The binder covers a largely helical, polar patch of its target, a co-chaperone DjlA N-terminal domain-containing protein, where acidic side chains lie near an exposed proline and an arginine. The binder is an antibody Fv, and its residues are marked heavy or light and numbered sequentially along each chain. All structures here are computed, so every effect on binding is a prediction rather than a measurement.

Target: MQLSATDALVHVMVMAAVSDKDVTDREMDRFAALISRWPVFENFDIGRLPEVASSCVETVNKAGLDALLDQIAQTLEPRLQETAYAIAVEIATVDLTLNQEELRMLEMIRDAFSIDRLTTAAIETSARIRHRRL

Starting design and first lead: VH: QVQLVQSGAEMKKPGASVKVSCKASGYISPRNYIHWVRQAPGQGLEWMGWINPKKGYTNYAQKFQDWVTMTRDTSINTAYMELRLRSDDTAVYYCARLMDDPDYSALEDWGQGTLVTVSS VL: DIQMTQSPSFLSASVGDRVTITCRASQGIGKNLAWYQQKPGKAPKLLIYAASSLGRGVPSRFGGSGSGTEFTLTISSLQPEDFATYYCQQNYDTPYTFGPGTKVEIK

## Mutant 1

Heavy Arg31 rests against target Pro78 and forms a salt bridge with Glu82. Heavy Trp50 lies on target Gln74 and Leu76, and light Gly28 grazes target Asn43. Is predicted binding impaired by tyrosine in place of both heavy Arg31 and heavy Trp50, with leucine in place of light Gly28?

Result: Yes, severely. The complex cannot be modeled reliably, so lost charge pairing and packing are only possible causes.

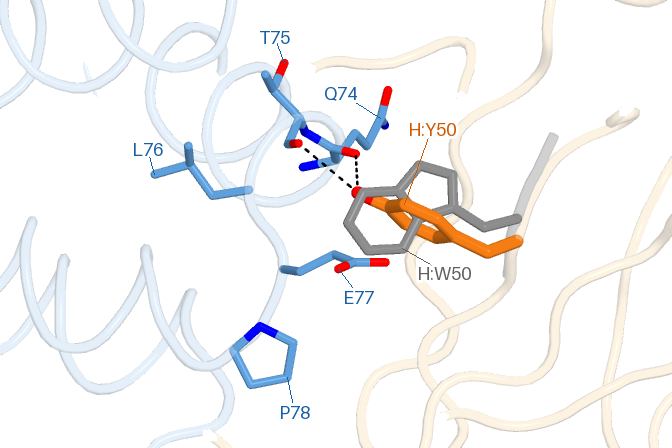
Tyrosine in place of heavy Trp50, with the old side chain gray, the new one orange and target Gln74 through Pro78 blue. These views use one predicted model apiece and draw its polar contacts as dashes; the discussion ignores those that don't recur across predictions.

## Mutant 2

Near heavy Arg31 and its salt bridge, heavy Tyr33 lies against target Glu77 and Pro78 and hydrogen-bonds to Gln81. Is tyrosine in place of heavy Arg31, with tryptophan in place of heavy Tyr33, expected to enhance or reduce affinity?

Result: It is expected to reduce it. Both rings meet the target, and heavy Tyr31 hydrogen-bonds to target Glu82, but this apparently cannot repay the loss of the salt bridge and the bond to target Gln81.

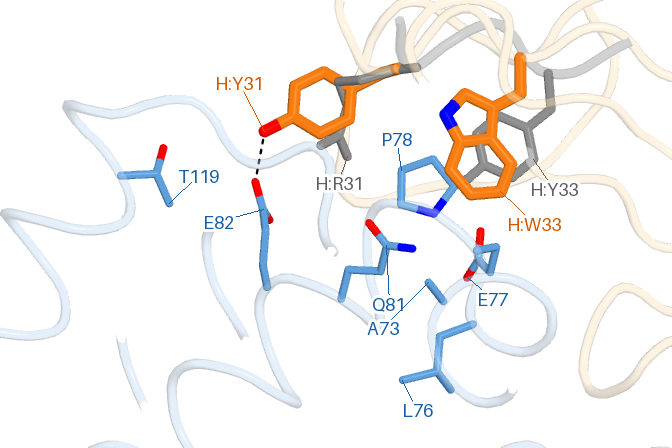
Tryptophan in place of heavy Tyr33 and tyrosine in place of heavy Arg31, near target Glu77, Pro78, Gln81 and Glu82.

## Mutant 3

Light Gly30 only brushes target Asn43, while light Tyr96 leans on target Glu77 and hydrogen-bonds to it. Does the mutant with serine in place of light Gly30 and tryptophan in place of light Tyr96 show enhanced predicted affinity over the current lead?

Result: Yes, enhanced, and it becomes the lead. Light Ser30 hydrogen-bonds to target Glu42 and Asn43, and light Tyr92 gains packing and a hydrogen bond with that same asparagine. Light Trp96 hardly reaches target Glu77, so the new polar contacts are the likelier explanation, though neither change is tested alone.

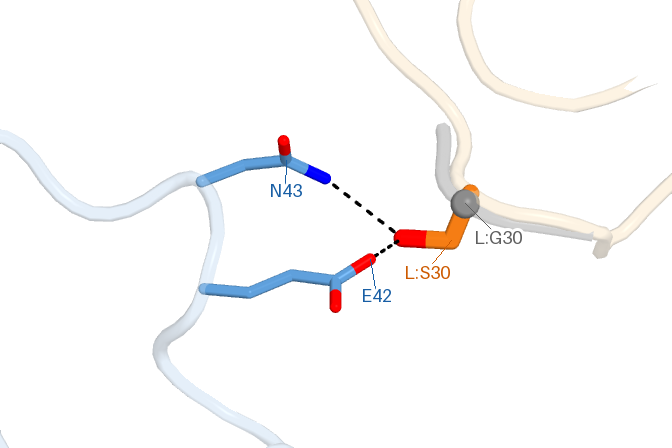
Serine in place of light Gly30, beside target Glu42 and Asn43.

## Mutant 4

Heavy Asp103 has only marginal contact with target Arg79, as does light Thr94 with target Gln2. Could tyrosine in place of both heavy Asp103 and light Thr94 cost the binder some of its grip?

Result: Yes, the predicted grip loosens greatly, and no dependable binding arrangement emerges. The large rings may need more room than these sites offer.

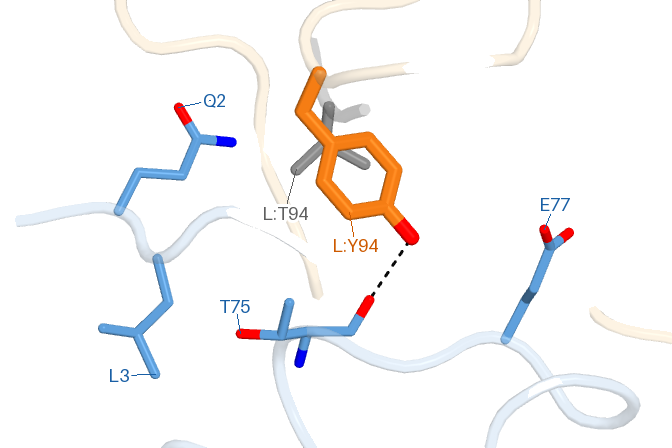
Tyrosine in place of light Thr94, with target Gln2, Leu3, Thr75 and Glu77.

## Mutant 5

Heavy Tyr33 covers target Pro78 and hydrogen-bonds to Gln81, heavy Asn52 hydrogen-bonds to target Ser114, and heavy Tyr104 skims target Arg79. Is predicted binding impaired by leucine in place of heavy Tyr33, aspartate in place of heavy Asn52 and glutamate in place of heavy Tyr104?

Result: Not at all; it is enhanced, and all three changes carry forward. Heavy Leu33 fits against target Glu77 and Pro78, heavy Asp52 keeps the serine bond, and heavy Glu104 stays peripheral. Heavy Tyr57 gains a hydrogen bond to the backbone of target Ala112, while light Asn32 loses one to target Arg79. Leucine may suit the nonpolar proline ring, and glutamate the arginine's charge, but their contributions cannot be separated.

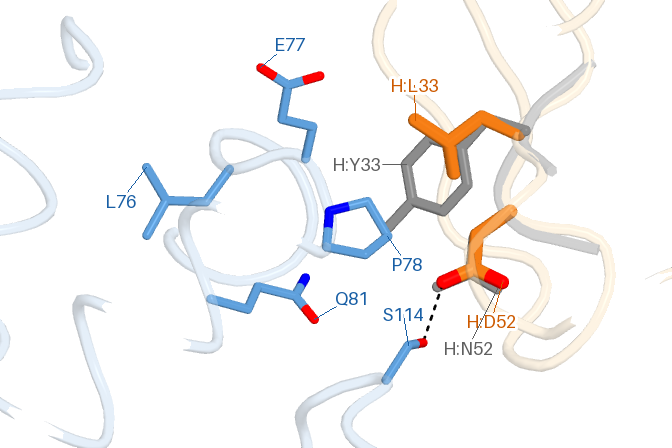
Leucine in place of heavy Tyr33 and aspartate in place of heavy Asn52, near target Glu77, Pro78, Gln81 and Ser114.

## Mutant 6

Heavy Asp52 hydrogen-bonds to target Ser114, and heavy Thr58 just reaches target Gln74. Is leucine in place of heavy Asp52, with asparagine in place of heavy Thr58, expected to enhance or reduce affinity?

Result: It is expected to do neither, and the lead stays. Both new side chains make only faint contact. The serine bond disappears, as does one between heavy Tyr57 and target Asp70, so the contacts do not explain the even outcome.

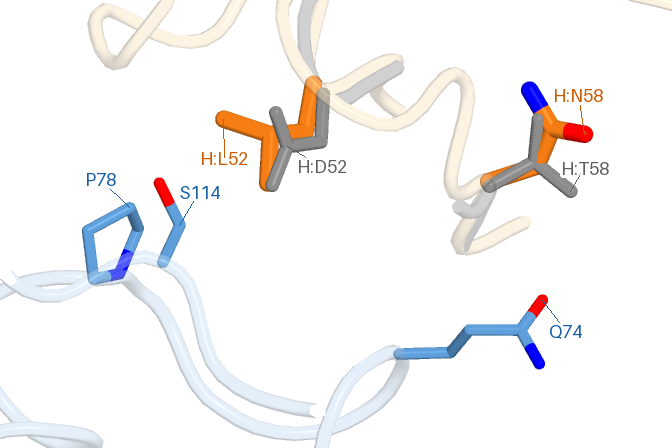
Leucine in place of heavy Asp52 and asparagine in place of heavy Thr58, with target Gln74, Pro78 and Ser114.

## Mutant 7

Heavy Leu33 sits against target Glu77 and Pro78, while heavy Thr58 and Asp103 graze target Gln74 and Arg79, respectively. Does the mutant with isoleucine in place of heavy Leu33, valine in place of heavy Thr58 and tyrosine in place of heavy Asp103 show enhanced affinity over the current lead?

Result: No, predicted affinity is greatly diminished. Without a trustworthy model of the complex the cause is uncertain, although heavy Tyr103 also appears in mutant 4.

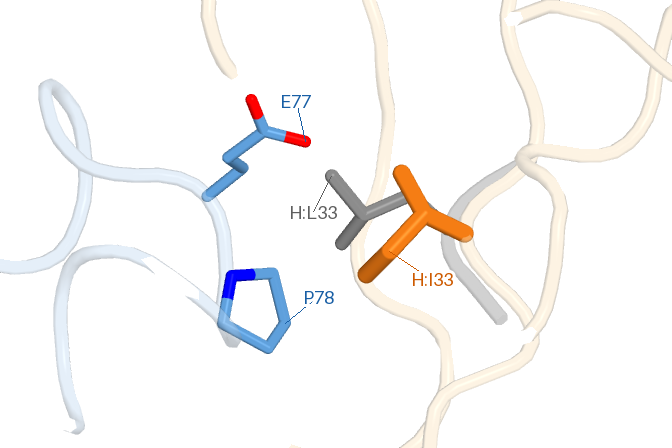
Isoleucine in place of heavy Leu33, beside target Glu77 and Pro78.

## Mutant 8

Heavy Pro53 makes no lasting contact with the target, whereas light Ser30 hydrogen-bonds to target Glu42 and Asn43. Could leucine in place of heavy Pro53 and glycine in place of light Ser30 cost the binder some grip?

Result: Yes, the modeled grip loosens. Glycine has no hydroxyl and loses those bonds, while heavy Leu53 remains out of contact. This supports a role for the serine, though removing proline could also unsettle the heavy-chain loop.

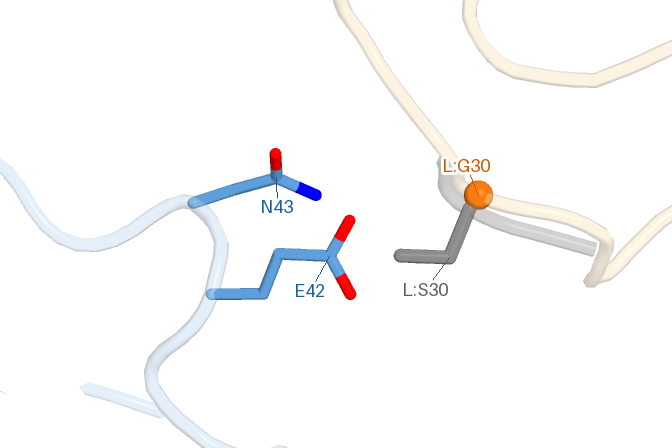
Glycine in place of light Ser30, near target Glu42 and Asn43.

## Mutant 9

Heavy Tyr57 lies across target Asp70, Ala73 and Gln74, hydrogen-bonding to Asp70 and the Ala112 backbone. Heavy Leu33 meets target Glu77 and Pro78. Is predicted binding impaired by methionine in place of heavy Leu33 and asparagine in place of heavy Tyr57?

Result: Yes, impaired. Methionine keeps leucine's contacts, but asparagine only skims target Ala73 and Ala112. Losing the broad ring and its hydroxyl probably outweighs new packing by heavy Trp50 on target Leu76 and heavy Lys55 on target Ser114.

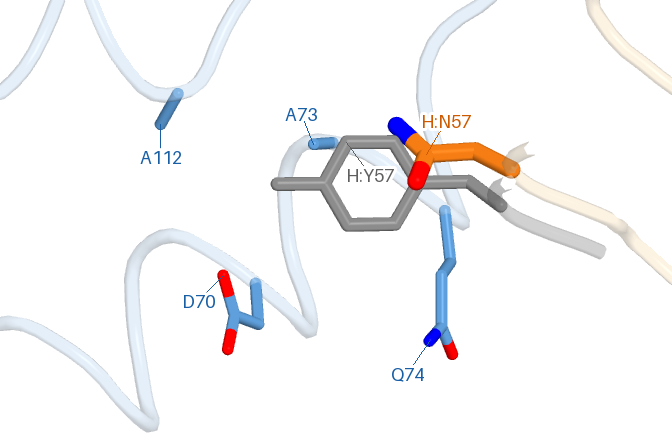
Asparagine in place of heavy Tyr57, with target Asp70, Ala73, Gln74 and Ala112.

## Mutant 10

Heavy Ser105 hydrogen-bonds to target Glu77 and Arg79, as light Ser30 does to target Glu42 and Asn43. Is tyrosine in place of heavy Ser105, with leucine in place of light Ser30, expected to enhance or reduce affinity?

Result: It is expected to reduce it sharply, and the binder's placement becomes uncertain. Leucine's side chain cannot hydrogen-bond, and tyrosine may be too long to put its hydroxyl where serine does.

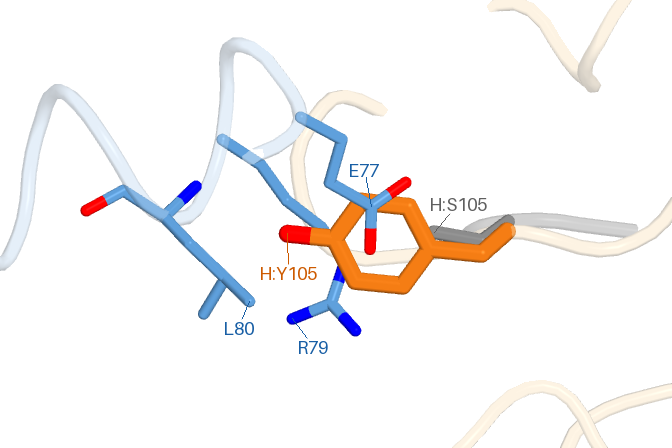
Tyrosine in place of heavy Ser105, laid onto the current lead's pose beside target Glu77, Arg79 and Leu80.

## Mutant 11

In CDR-H3, heavy Leu98 brushes target Glu77, and heavy Met99 has no consistent target contact. Does the mutant with arginine in place of heavy Leu98 and isoleucine in place of heavy Met99 show enhanced predicted affinity over the current lead?

Result: Yes, enhanced, and it takes over as lead. Heavy Lys55 now rests on target Ser114, but neither new residue steadily touches the target, so contacts explain little. Altered loop shape or longer-range attraction to the acidic surface might contribute.

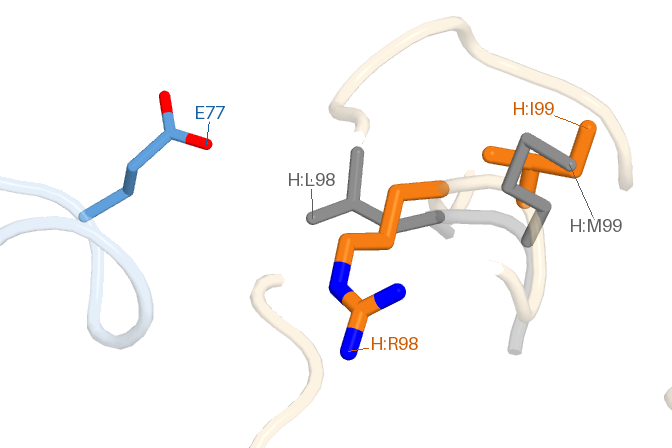
Arginine in place of heavy Leu98 and isoleucine in place of heavy Met99, with target Glu77.

## Mutant 12

Heavy Leu33 still lies on target Glu77 and Pro78, with heavy Asp103 at the fringe of target Arg79. Could tyrosine in place of both heavy Leu33 and heavy Asp103 cost the binder some grip?

Result: Yes, the predicted grip loosens. Heavy Tyr33 regains its bond to target Gln81, heavy Arg98 forms a salt bridge with target Glu77, and heavy Tyr103 stays marginal. Losses elsewhere may matter more: the heavy Arg31 salt bridge, the heavy Lys55 packing and the bond from heavy Tyr57 to target Ala112.

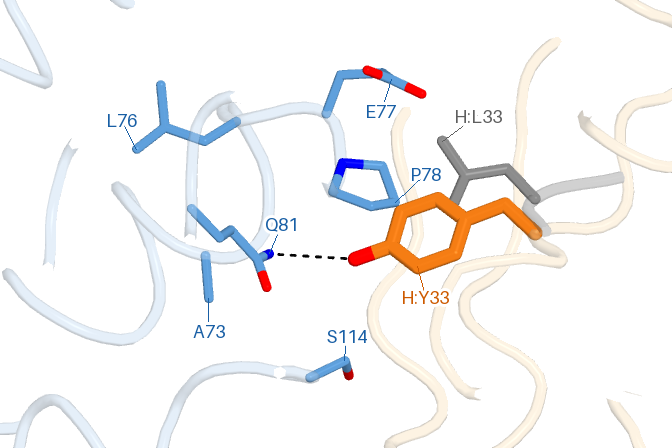
Tyrosine in place of heavy Leu33, near target Glu77, Pro78, Gln81 and Ser114.

## Mutant 13

Heavy Asp52 hydrogen-bonds to target Ser114, while light Trp96 scarcely meets target Glu77. Is predicted binding impaired by glutamine in place of heavy Asp52 and serine in place of light Trp96?

Result: Yes, severely, leaving no reliable structure to inspect. Since heavy position 52 accepts leucine in mutant 6, suspicion falls on losing the tryptophan, which may support the junction between the chains.

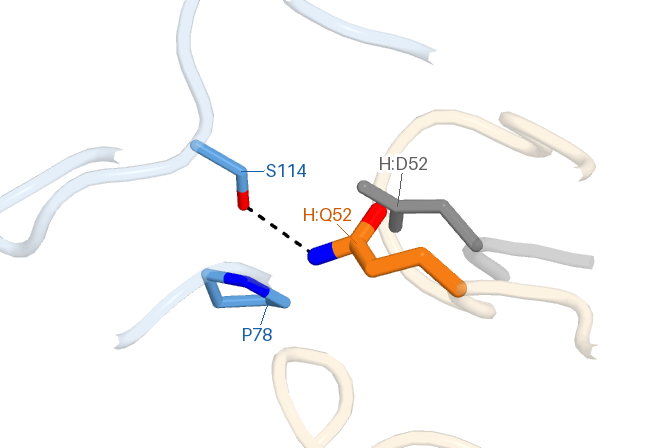
Glutamine in place of heavy Asp52, with target Pro78 and Ser114.

## Mutant 14

Heavy Tyr57 spans target Asp70, Ala73, Gln74 and Ala112, and heavy Pro102 grazes target Arg79. Is asparagine in place of heavy Tyr57, with alanine in place of heavy Pro102, expected to enhance or reduce affinity?

Result: It is expected to reduce it greatly. Asparagine offers only a hydrogen bond to the backbone of target Ala73, and alanine makes no lasting contact. As in mutant 9, the missing ring is a likely cause, perhaps compounded by a more flexible CDR-H3.

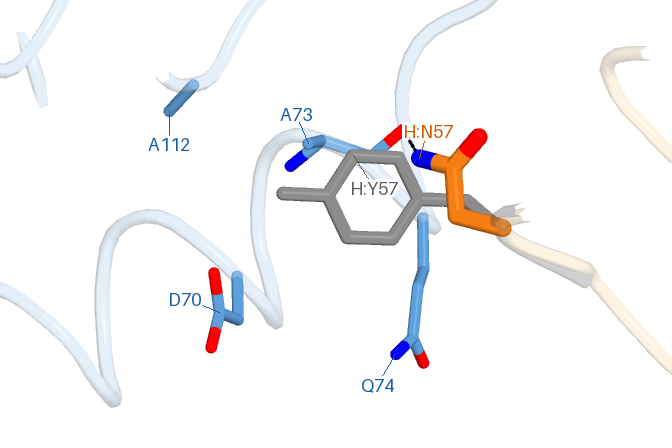
Asparagine in place of heavy Tyr57, beside target Asp70, Ala73, Gln74 and Ala112.

## What the target asks of a binder

Mutant 11 is the best design overall, with far better predicted binding than the start. It carries light Ser30 and Trp96, plus heavy Leu33, Asp52, Arg98, Ile99 and Glu104.

Final design: VH: QVQLVQSGAEMKKPGASVKVSCKASGYISPRNLIHWVRQAPGQGLEWMGWIDPKKGYTNYAQKFQDWVTMTRDTSINTAYMELRLRSDDTAVYYCARRIDDPDESALEDWGQGTLVTVSS VL: DIQMTQSPSFLSASVGDRVTITCRASQGISKNLAWYQQKPGKAPKLLIYAASSLGRGVPSRFGGSGSGTEFTLTISSLQPEDFATYYCQQNYDTPWTFGPGTKVEIK

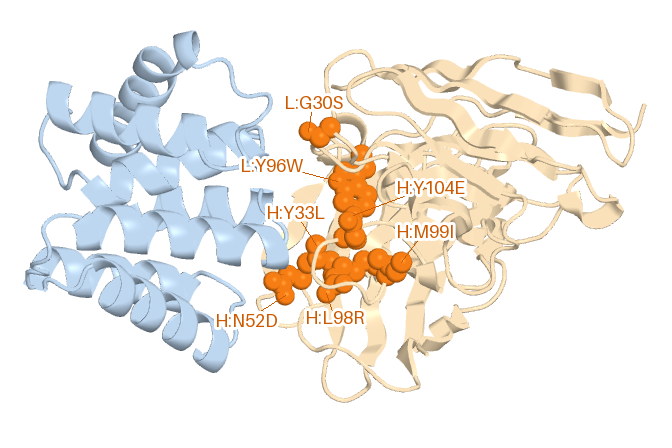
The final complex, with the target pale blue, the binder pale orange and side chains that differ from the start as orange spheres.

The predictions favor close packing surrounded by well-matched polar groups. For packing, they prefer tyrosine at heavy 57 across target Asp70, Ala73 and Gln74, leucine at heavy 33 on target Glu77 and Pro78, and tryptophan at heavy 50 against target Glu77.

The favored polar partners are arginine at heavy 31 for target Glu82, a small hydroxyl side chain at heavy 105 for target Glu77 and Arg79, and another at light 30, joining light Tyr92 at target Asn43. Heavy Lys55, heavy Asn59 and light Asp93 add hydrogen bonds to the target's backbone, though alternatives there are untested.

The predictions disfavor mutants that shrink heavy Tyr57 or light Trp96, replace those serines, or put tyrosine at heavy 31 or 103. Because every mutant combines changes, each preference remains an inference about which change matters.